Client: My target is bacterial small ribosomal subunit protein uS8: MINYPIGDFLTQIKNASLAGKKTVEVQTSSFIKATARVLQQENYLEDVREEGKKLTLRISYRKKEPIITDIRLISKPGLRIYMARDEIEKRHSPSILIISTPRGVMSSREAIKKGVGGEVIAEIL

My starting binder is this nanobody: QLQLVESGGGLVQAGGSMRLSCAASRNIVEFEMGWHRQAPGKQRELVAKILGEDPEYADSVKGRFTISRDNTKNTVYLQMNSLKVEDTAVYYCAAEGLYESRTYWGQGTQVTVSS

Structure prediction before any mutation:
Amino acid sequence: MINYPIGDFLTQIKNASLAGKKTVEVQTSSFIKATARVLQQENYLEDVREEGKKLTLRISYRKKEPIITDIRLISKPGLRIYMARDEIEKRHSPSILIISTPRGVMSSREAIKKGVGGEVIAEIL
Amino acid sequence: QLQLVESGGGLVQAGGSMRLSCAASRNIVEFEMGWHRQAPGKQRELVAKILGEDPEYADSVKGRFTISRDNTKNTVYLQMNSLKVEDTAVYYCAAEGLYESRTYWGQGTQVTVSS
């Protein structure tokens, strides 16, 4: 797995959260920006802002603890994991999935609302 | 490997309209698709891009250009309205995948807007 920018981005967010960092800056792409905005919509990140070729964001904390406690990469270049809407809806976990769908990158909650499934990028705990 | 072939370019009068098409050699569902242009002596610049159903436009073309995609035909379109002489350029179709940082490019199609 040599080139996996979305995975690298999510790993960077996880590492920054564990390290107690307040802000993160990464090189932007449409997939990275879309993923960051989903995380912001779910209150895991704040103040997602694109400036030129850079994306900046703030990690959300509550009482000195990051809201994000873990990020688990599910799909990778060599192993792509797909879930239909019904499979997403039947999950037992309260975690949020980040899903790449034909209609864009969205959370598991939005995917259920829109009646779509897709490729599961990550699970956010 | 993804091959992109543009069509629909040509000569048009200022104020006119033109529609560009980009045919892809395989399914484009997982790709962000886009249009870039390069005028003589200038650097290639983004015109429009679309990820899923969410388009994004350069300020210089907002309100005049519309990007769309038909995933069942593996085709991306750029509808260009109210064309100006400064829109004259070679227009390139581009694709960027979720799992790679490289961009796939078409060969380009010339759009010339005359006054």
């Amino acid at each position: 797995m040599i080139n996996y920018p979305i995975g690298d981005f999510l790993t960077q967010i996880k590492n920054a959260s564990l390290a107690g960092k307040k802000t993160v800056e990464v090189q932007t792409s449409s997939f990275i920006k879309a993923t960051a905005r989903v995380l912001q919509q779910e209150n895991y990140l704040e103040d997602v802002r694109e400036e030129g070729k850079k994306l900046t964001l703030r990690i959300s904390y509550r009482k000195k603890e990051p809201i994000i406690t873990d990020i688990r990469l599910i799909s990778k270049p060599g192993l792509r994991i797909y879930m239909a809407r019904d499979e997403i809806e039947k999950r037992h976990s309260p975690s949020i999935l980040i899903i790449s769908t034909p209609r864009g990158v969205m959370s598991s909650r939005e995917a259920i609302k829109k009646g779509v499934g897709g490729e599961v990028i990550a699970e956010i705990l | 490997q993804l091959q992109l072939v543009e069509s629909g370019g040509g000569l048009v009068q200022a104020g006119g309209s033109m529609r560009l098409s980009c045919a892809a050699s395989r399914n484009i569902v997982e790709f962000e698709m886009g249009w870039h242009r390069q005028a003589p002596g200038k650097q290639r610049e983004l015109v429009a891009k679309i990820l899923g159903e969410d388009p994004e436009y350069a300020d210089s073309v907002k309100g005049r250009f519309t990007i769309s995609r038909d995933n069942t035909k593996n085709t991306v379109y750029l509808q260009m309205n109210s064309l100006k002489v400064e829109d004259t350029a070679v227009y390139y179709c581009a694709a960027e995948g979720l799992y790679e940082s490289r961009t796939y490019w078409g060969q380009g199609t010339q759009v010339t807007v005359s006054s």

Where do they meet?

Consultant: The target site includes helix residues Ser30, Phe31 and Lys33, strand residue Glu119, and loops around Tyr4, Arg80 and Pro102. Numbering runs sequentially along each chain, without an antibody scheme. All structures and outcomes here are computed, not measured.

Client: What does changing the binder's tyrosine 99 to leucine, in CDR3, do?

Consultant: It underperforms the starting design in silico. Tyr99 lies against target Tyr4, Lys76, Pro77 and Arg80 and hydrogen-bonds to Glu119. The variant cannot be placed reliably, perhaps because leucine lacks the ring and hydroxyl.

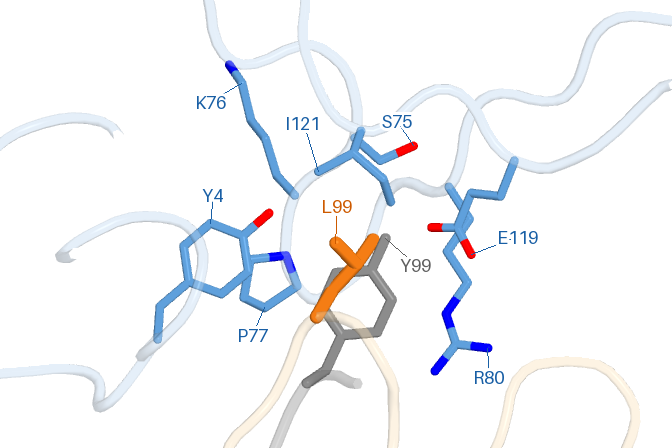
Tyrosine 99 (gray) to leucine (orange), with target residues including Tyr4, Pro77 and Glu119 in blue. Here and below, any dashes link polar atoms that lie close in one sampled model; the text counts only contacts that most of the models share.

Client: And glutamate 53 to serine, in CDR2?

Consultant: That is a far poorer predicted binder. Glu53 forms a salt bridge with target Arg103, which short, neutral serine cannot supply. No dependable binding arrangement emerges.

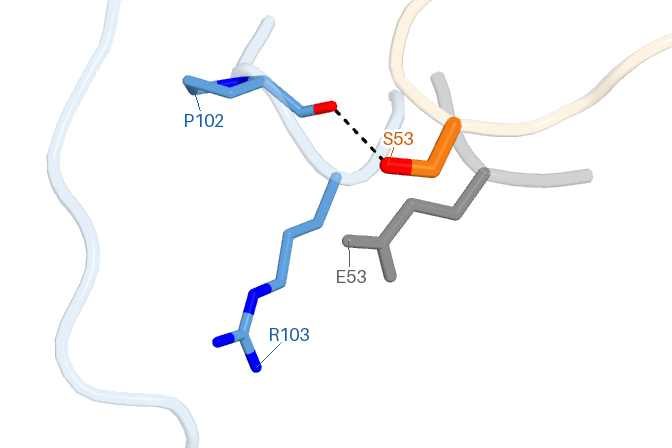
Glutamate 53 to serine, beside target Pro102 and Arg103.

Client: What about leucine 98 to proline, in CDR3?

Consultant: It is predicted to be harmless but no help, so leucine stays. Proline keeps target Phe31 and gives up Ile6 and Ile121. Meanwhile binder Glu32 gains contact with target Phe31, and binder Tyr99 with target Ser75, possibly compensating.

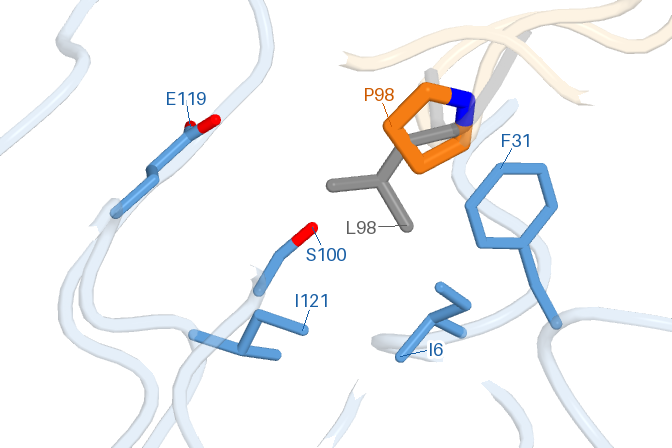
Leucine 98 to proline, with target Ile6, Phe31 and Ile121.

Client: Glycine 52 to glutamine, in CDR2?

Consultant: The replacement is predicted to be harmful. Gly52 only grazes target Pro102, Arg103 and Gly104. Glutamine may crowd that loop or strain its own, though the variant's placement is uncertain.

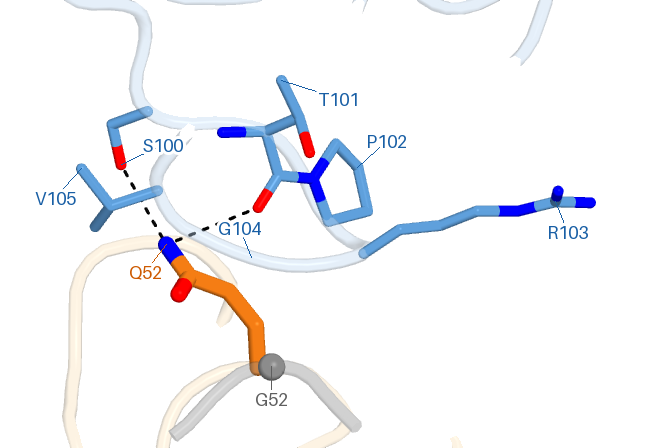
Glycine 52 to glutamine, beside the target stretch from Ser100 to Val105.

Client: How does glutamate 30 to leucine, in CDR1, fare?

Consultant: It outperforms the start in silico and becomes the incumbent, the design that later variants build on and are compared with. Glu30 makes a salt bridge with target Arg80 but sits near the negative Glu119. Leucine instead rests against target Thr101 and Pro102. Less repulsion and new nonpolar contact plausibly outweigh the lost bridge.

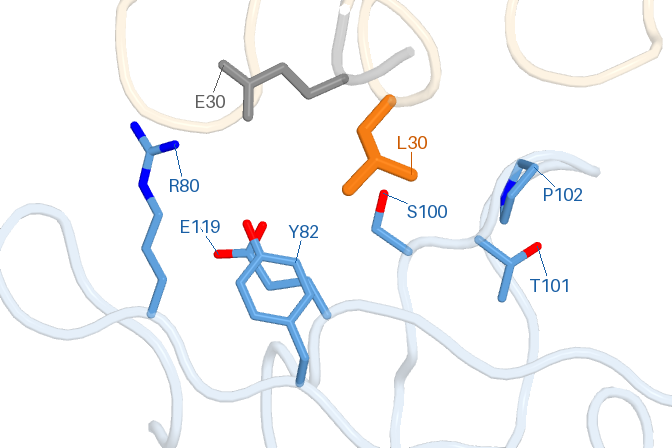
Glutamate 30 to leucine, among target Arg80, Thr101, Pro102 and Glu119.

Client: And tyrosine 99 to isoleucine?

Consultant: It underperforms the incumbent badly in silico, with no trustworthy placement. Branched isoleucine probably cannot reproduce the flat ring's fit against target Tyr4 and Pro77, and its side chain cannot hydrogen-bond to Glu119.

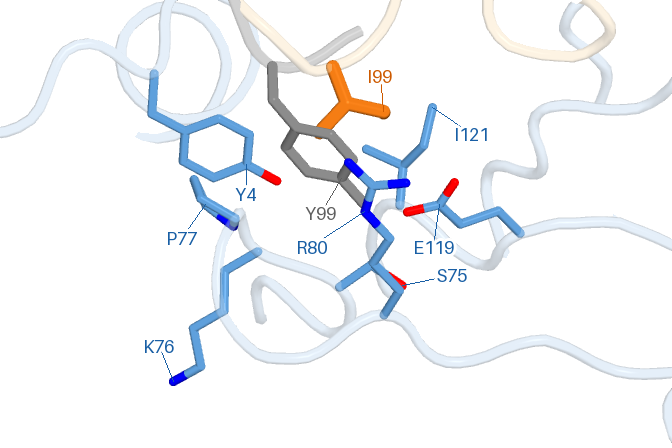
Tyrosine 99 to isoleucine, overlaid on the earlier design's pose, with target Tyr4, Pro77 and Glu119.

Client: Glycine 97 to leucine, in CDR3?

Consultant: This is a much poorer predicted binder. Gly97 only brushes target Phe31, and the variant's contacts are unclear. The loop may need glycine's small size or backbone freedom.

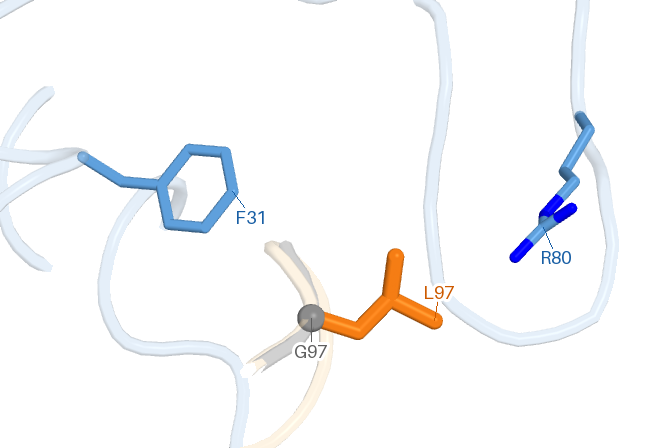
Glycine 97 to leucine, with target Phe31 and Arg80.

Client: What happens with serine 101 to asparagine, in CDR3?

Consultant: Predicted binding is about the same, and serine stays. A hydrogen bond to target Asn3 gives way to contact with Pro5, apparently an even trade.

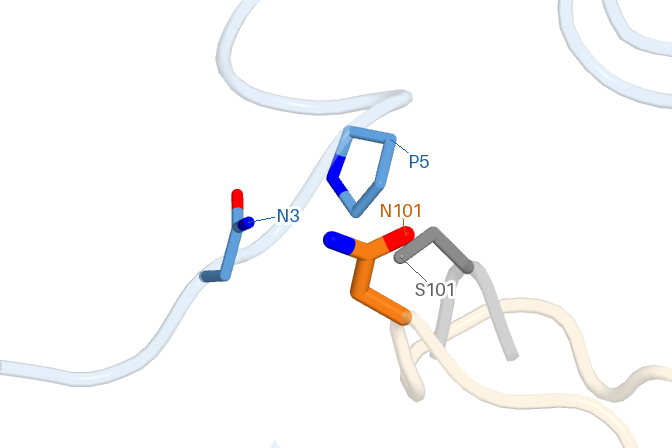
Serine 101 to asparagine, near target Asn3 and Pro5.

Client: And glutamate 53 to glutamine?

Consultant: It is predicted to be very harmful, leaving the binder's position unresolved. Glutamine is about glutamate's size but cannot form the salt bridge to target Arg103. Together with the serine result, this points to charge as the requirement.

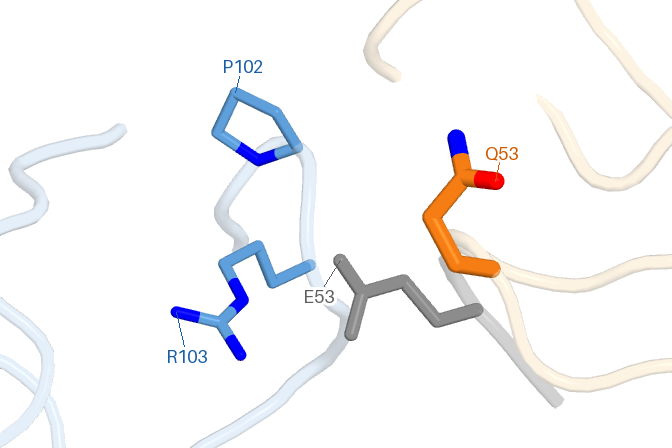
Glutamate 53 to glutamine, overlaid on the earlier design's pose, beside target Pro102 and Arg103.

Client: Serine 101 to glycine?

Consultant: The variant ties with the incumbent in silico and is not kept. The hydrogen bond to target Asn3 dwindles to a faint touch. Since asparagine also loses it without cost, that bond looks dispensable.

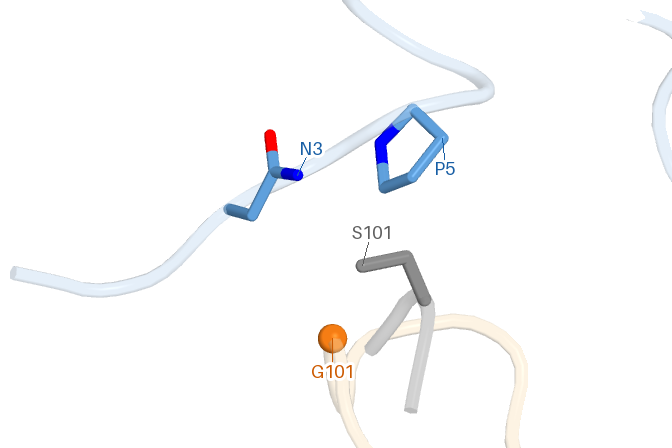
Serine 101 to glycine, near target Asn3 and Pro5.

Client: What does leucine 98 to proline do in the incumbent?

Consultant: It gives a far better predicted binder and is carried forward. Again proline keeps target Phe31 and leaves Ile6 and Ile121, so the contacts do not explain the gain. Proline may hold CDR3 in a useful shape. Only binder Leu30 distinguishes this from the earlier proline variant, so the benefit appears to depend on it.

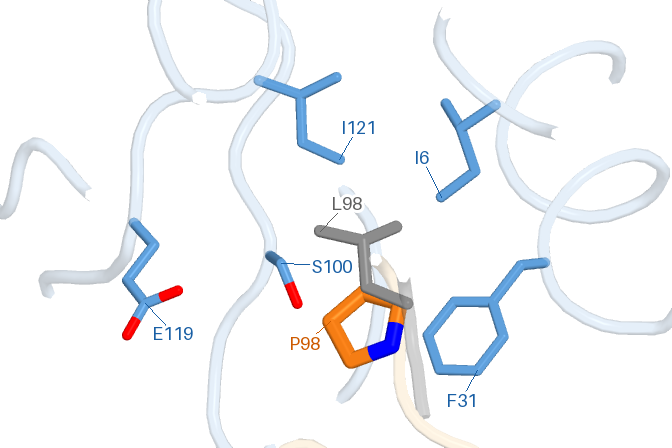
Leucine 98 to proline, with target Ile6, Phe31 and Ile121.

Client: Valine 29 to alanine, in CDR1?

Consultant: This is predicted to be helpful, and it joins Leu30 and Pro98 in the incumbent. Both side chains touch target Pro102, so no new contact accounts for it. The smaller one may simply fit more comfortably.

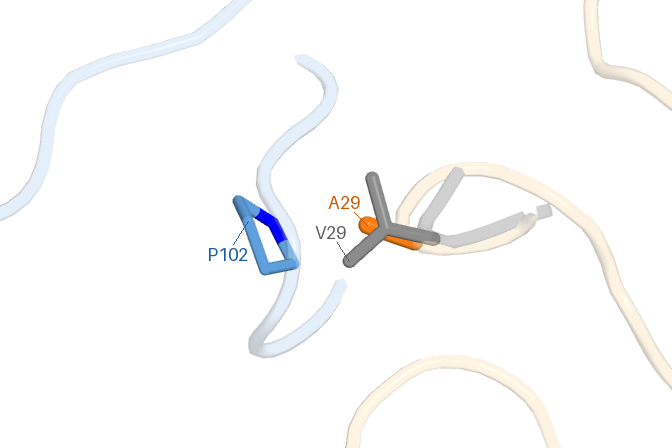
Valine 29 to alanine, beside target Pro102.

Client: How about glutamate 96 to glutamine, in CDR3?

Consultant: In silico it underperforms by a wide margin and has no reliable placement. Glu96 merely skims target Phe31, too little to explain the loss. Its charge might support the binder's own loop.

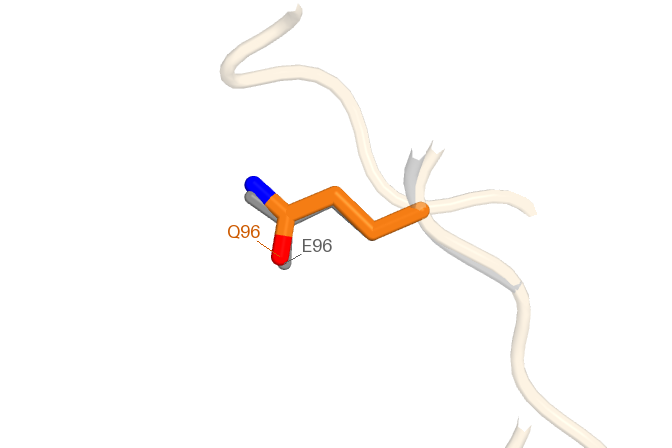
Glutamate 96 to glutamine, overlaid on the earlier design's pose, with no target residue close enough to draw.

Client: Glutamate 100 to aspartate, in CDR3?

Consultant: The replacement is predicted to be harmless, though without gain, so glutamate stays. Both acids just reach target Asn3 and Pro5, and the shortening seems unimportant.

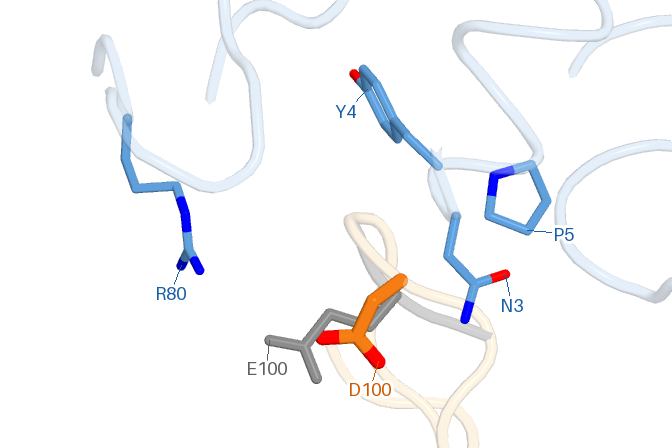
Glutamate 100 to aspartate, with target Asn3, Pro5 and Arg80.

Client: And proline 98 to isoleucine?

Consultant: That makes a poorer predicted binder. Isoleucine keeps target Phe31 and restores contact with Ile6 and Ile121, which suggests that proline's backbone constraint is worth more here than extra hydrophobic contact.

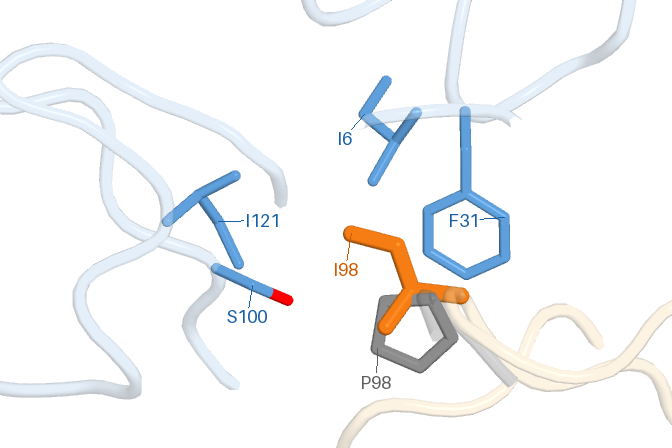
Proline 98 to isoleucine, with target Ile6, Phe31 and Ile121.

Client: Tyrosine 99 to glycine?

Consultant: It underperforms the incumbent in silico. The ring's broad contact and the hydrogen bond to target Glu119 vanish, leaving glancing touches with target Asn3 through Ile6 and Arg80. Binder Leu30 also loses its contact with target Glu119.

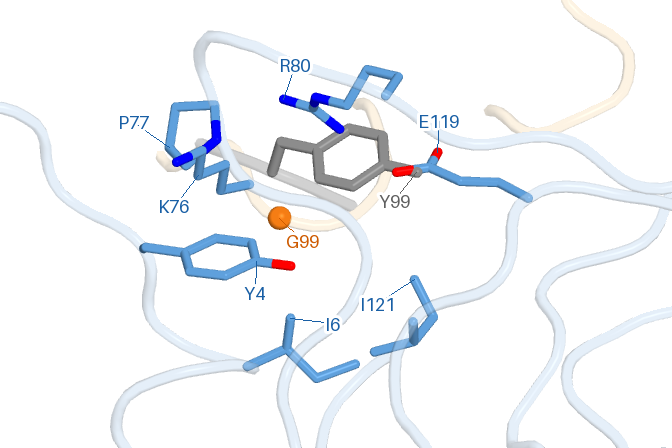
Tyrosine 99 to glycine, among target Tyr4, Pro77, Arg80 and Glu119.

Client: What about glutamate 100 to lysine?

Consultant: It is predicted to be strongly harmful, with no clear binding arrangement. The faint contacts of Glu100 with target Asn3 and Pro5 do not explain that. Since aspartate is tolerated, charge reversal is a likely cause, though lysine's length could contribute.

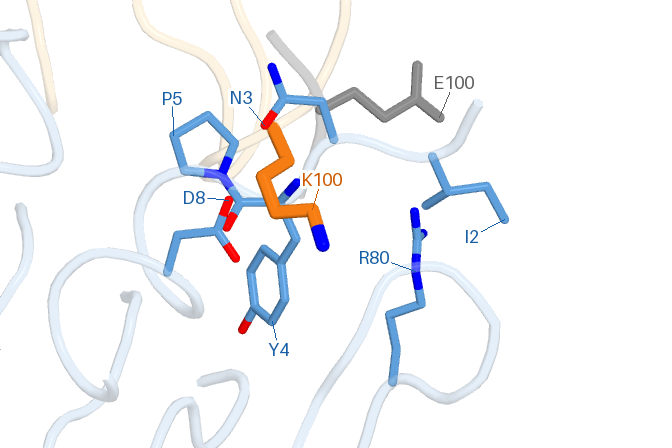
Glutamate 100 to lysine, overlaid on the earlier design's pose, with target Asn3, Pro5, Asp8 and Arg80.

Client: Which design comes out best overall?

Consultant: The one combining valine 29 to alanine, glutamate 30 to leucine and leucine 98 to proline. It is a far better predicted binder than the start, with a confidently modelled interface.

Its sequence is: QLQLVESGGGLVQAGGSMRLSCAASRNIALFEMGWHRQAPGKQRELVAKILGEDPEYADSVKGRFTISRDNTKNTVYLQMNSLKVEDTAVYYCAAEGPYESRTYWGQGTQVTVSS

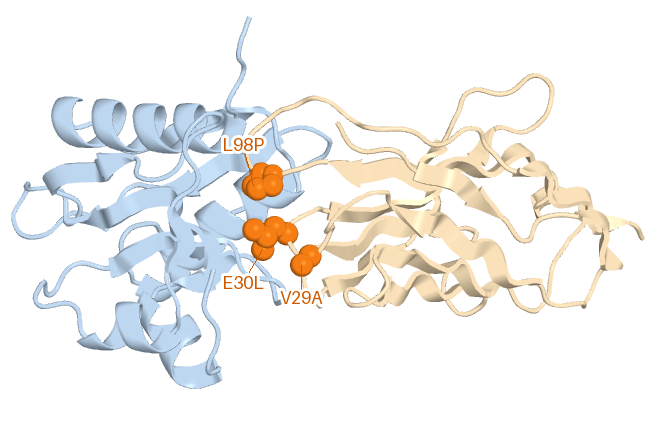
The final complex, with the target pale blue, the binder pale orange and side chains that differ from the start as orange spheres.

Client: So what does this target want from a binder?

Consultant: The predictions favor two anchors: tyrosine at 99, lying against target Tyr4 and the Pro77 loop while hydrogen-bonding to Glu119, and a negative glutamate at 53, paired with target Arg103. Near target Pro102 they favor small alanine at 29 and nonpolar leucine at 30. With that leucine present, they prefer proline at 98, against target Phe31, to larger hydrophobic residues.

Binder Glu32, Lys49 and Leu51 gather around target Ser30 and Phe31, and binder Glu56 pairs with target Lys33, though no variant tests their importance. Binder position 101 tolerates asparagine or glycine.

The predictions argue against neutralizing Glu53 or Glu96, swapping the acid at 100 for lysine, enlarging Gly52 or Gly97, and removing the ring at 99. Several of those residues hardly meet the target, so sparse contact does not make a position safe to change.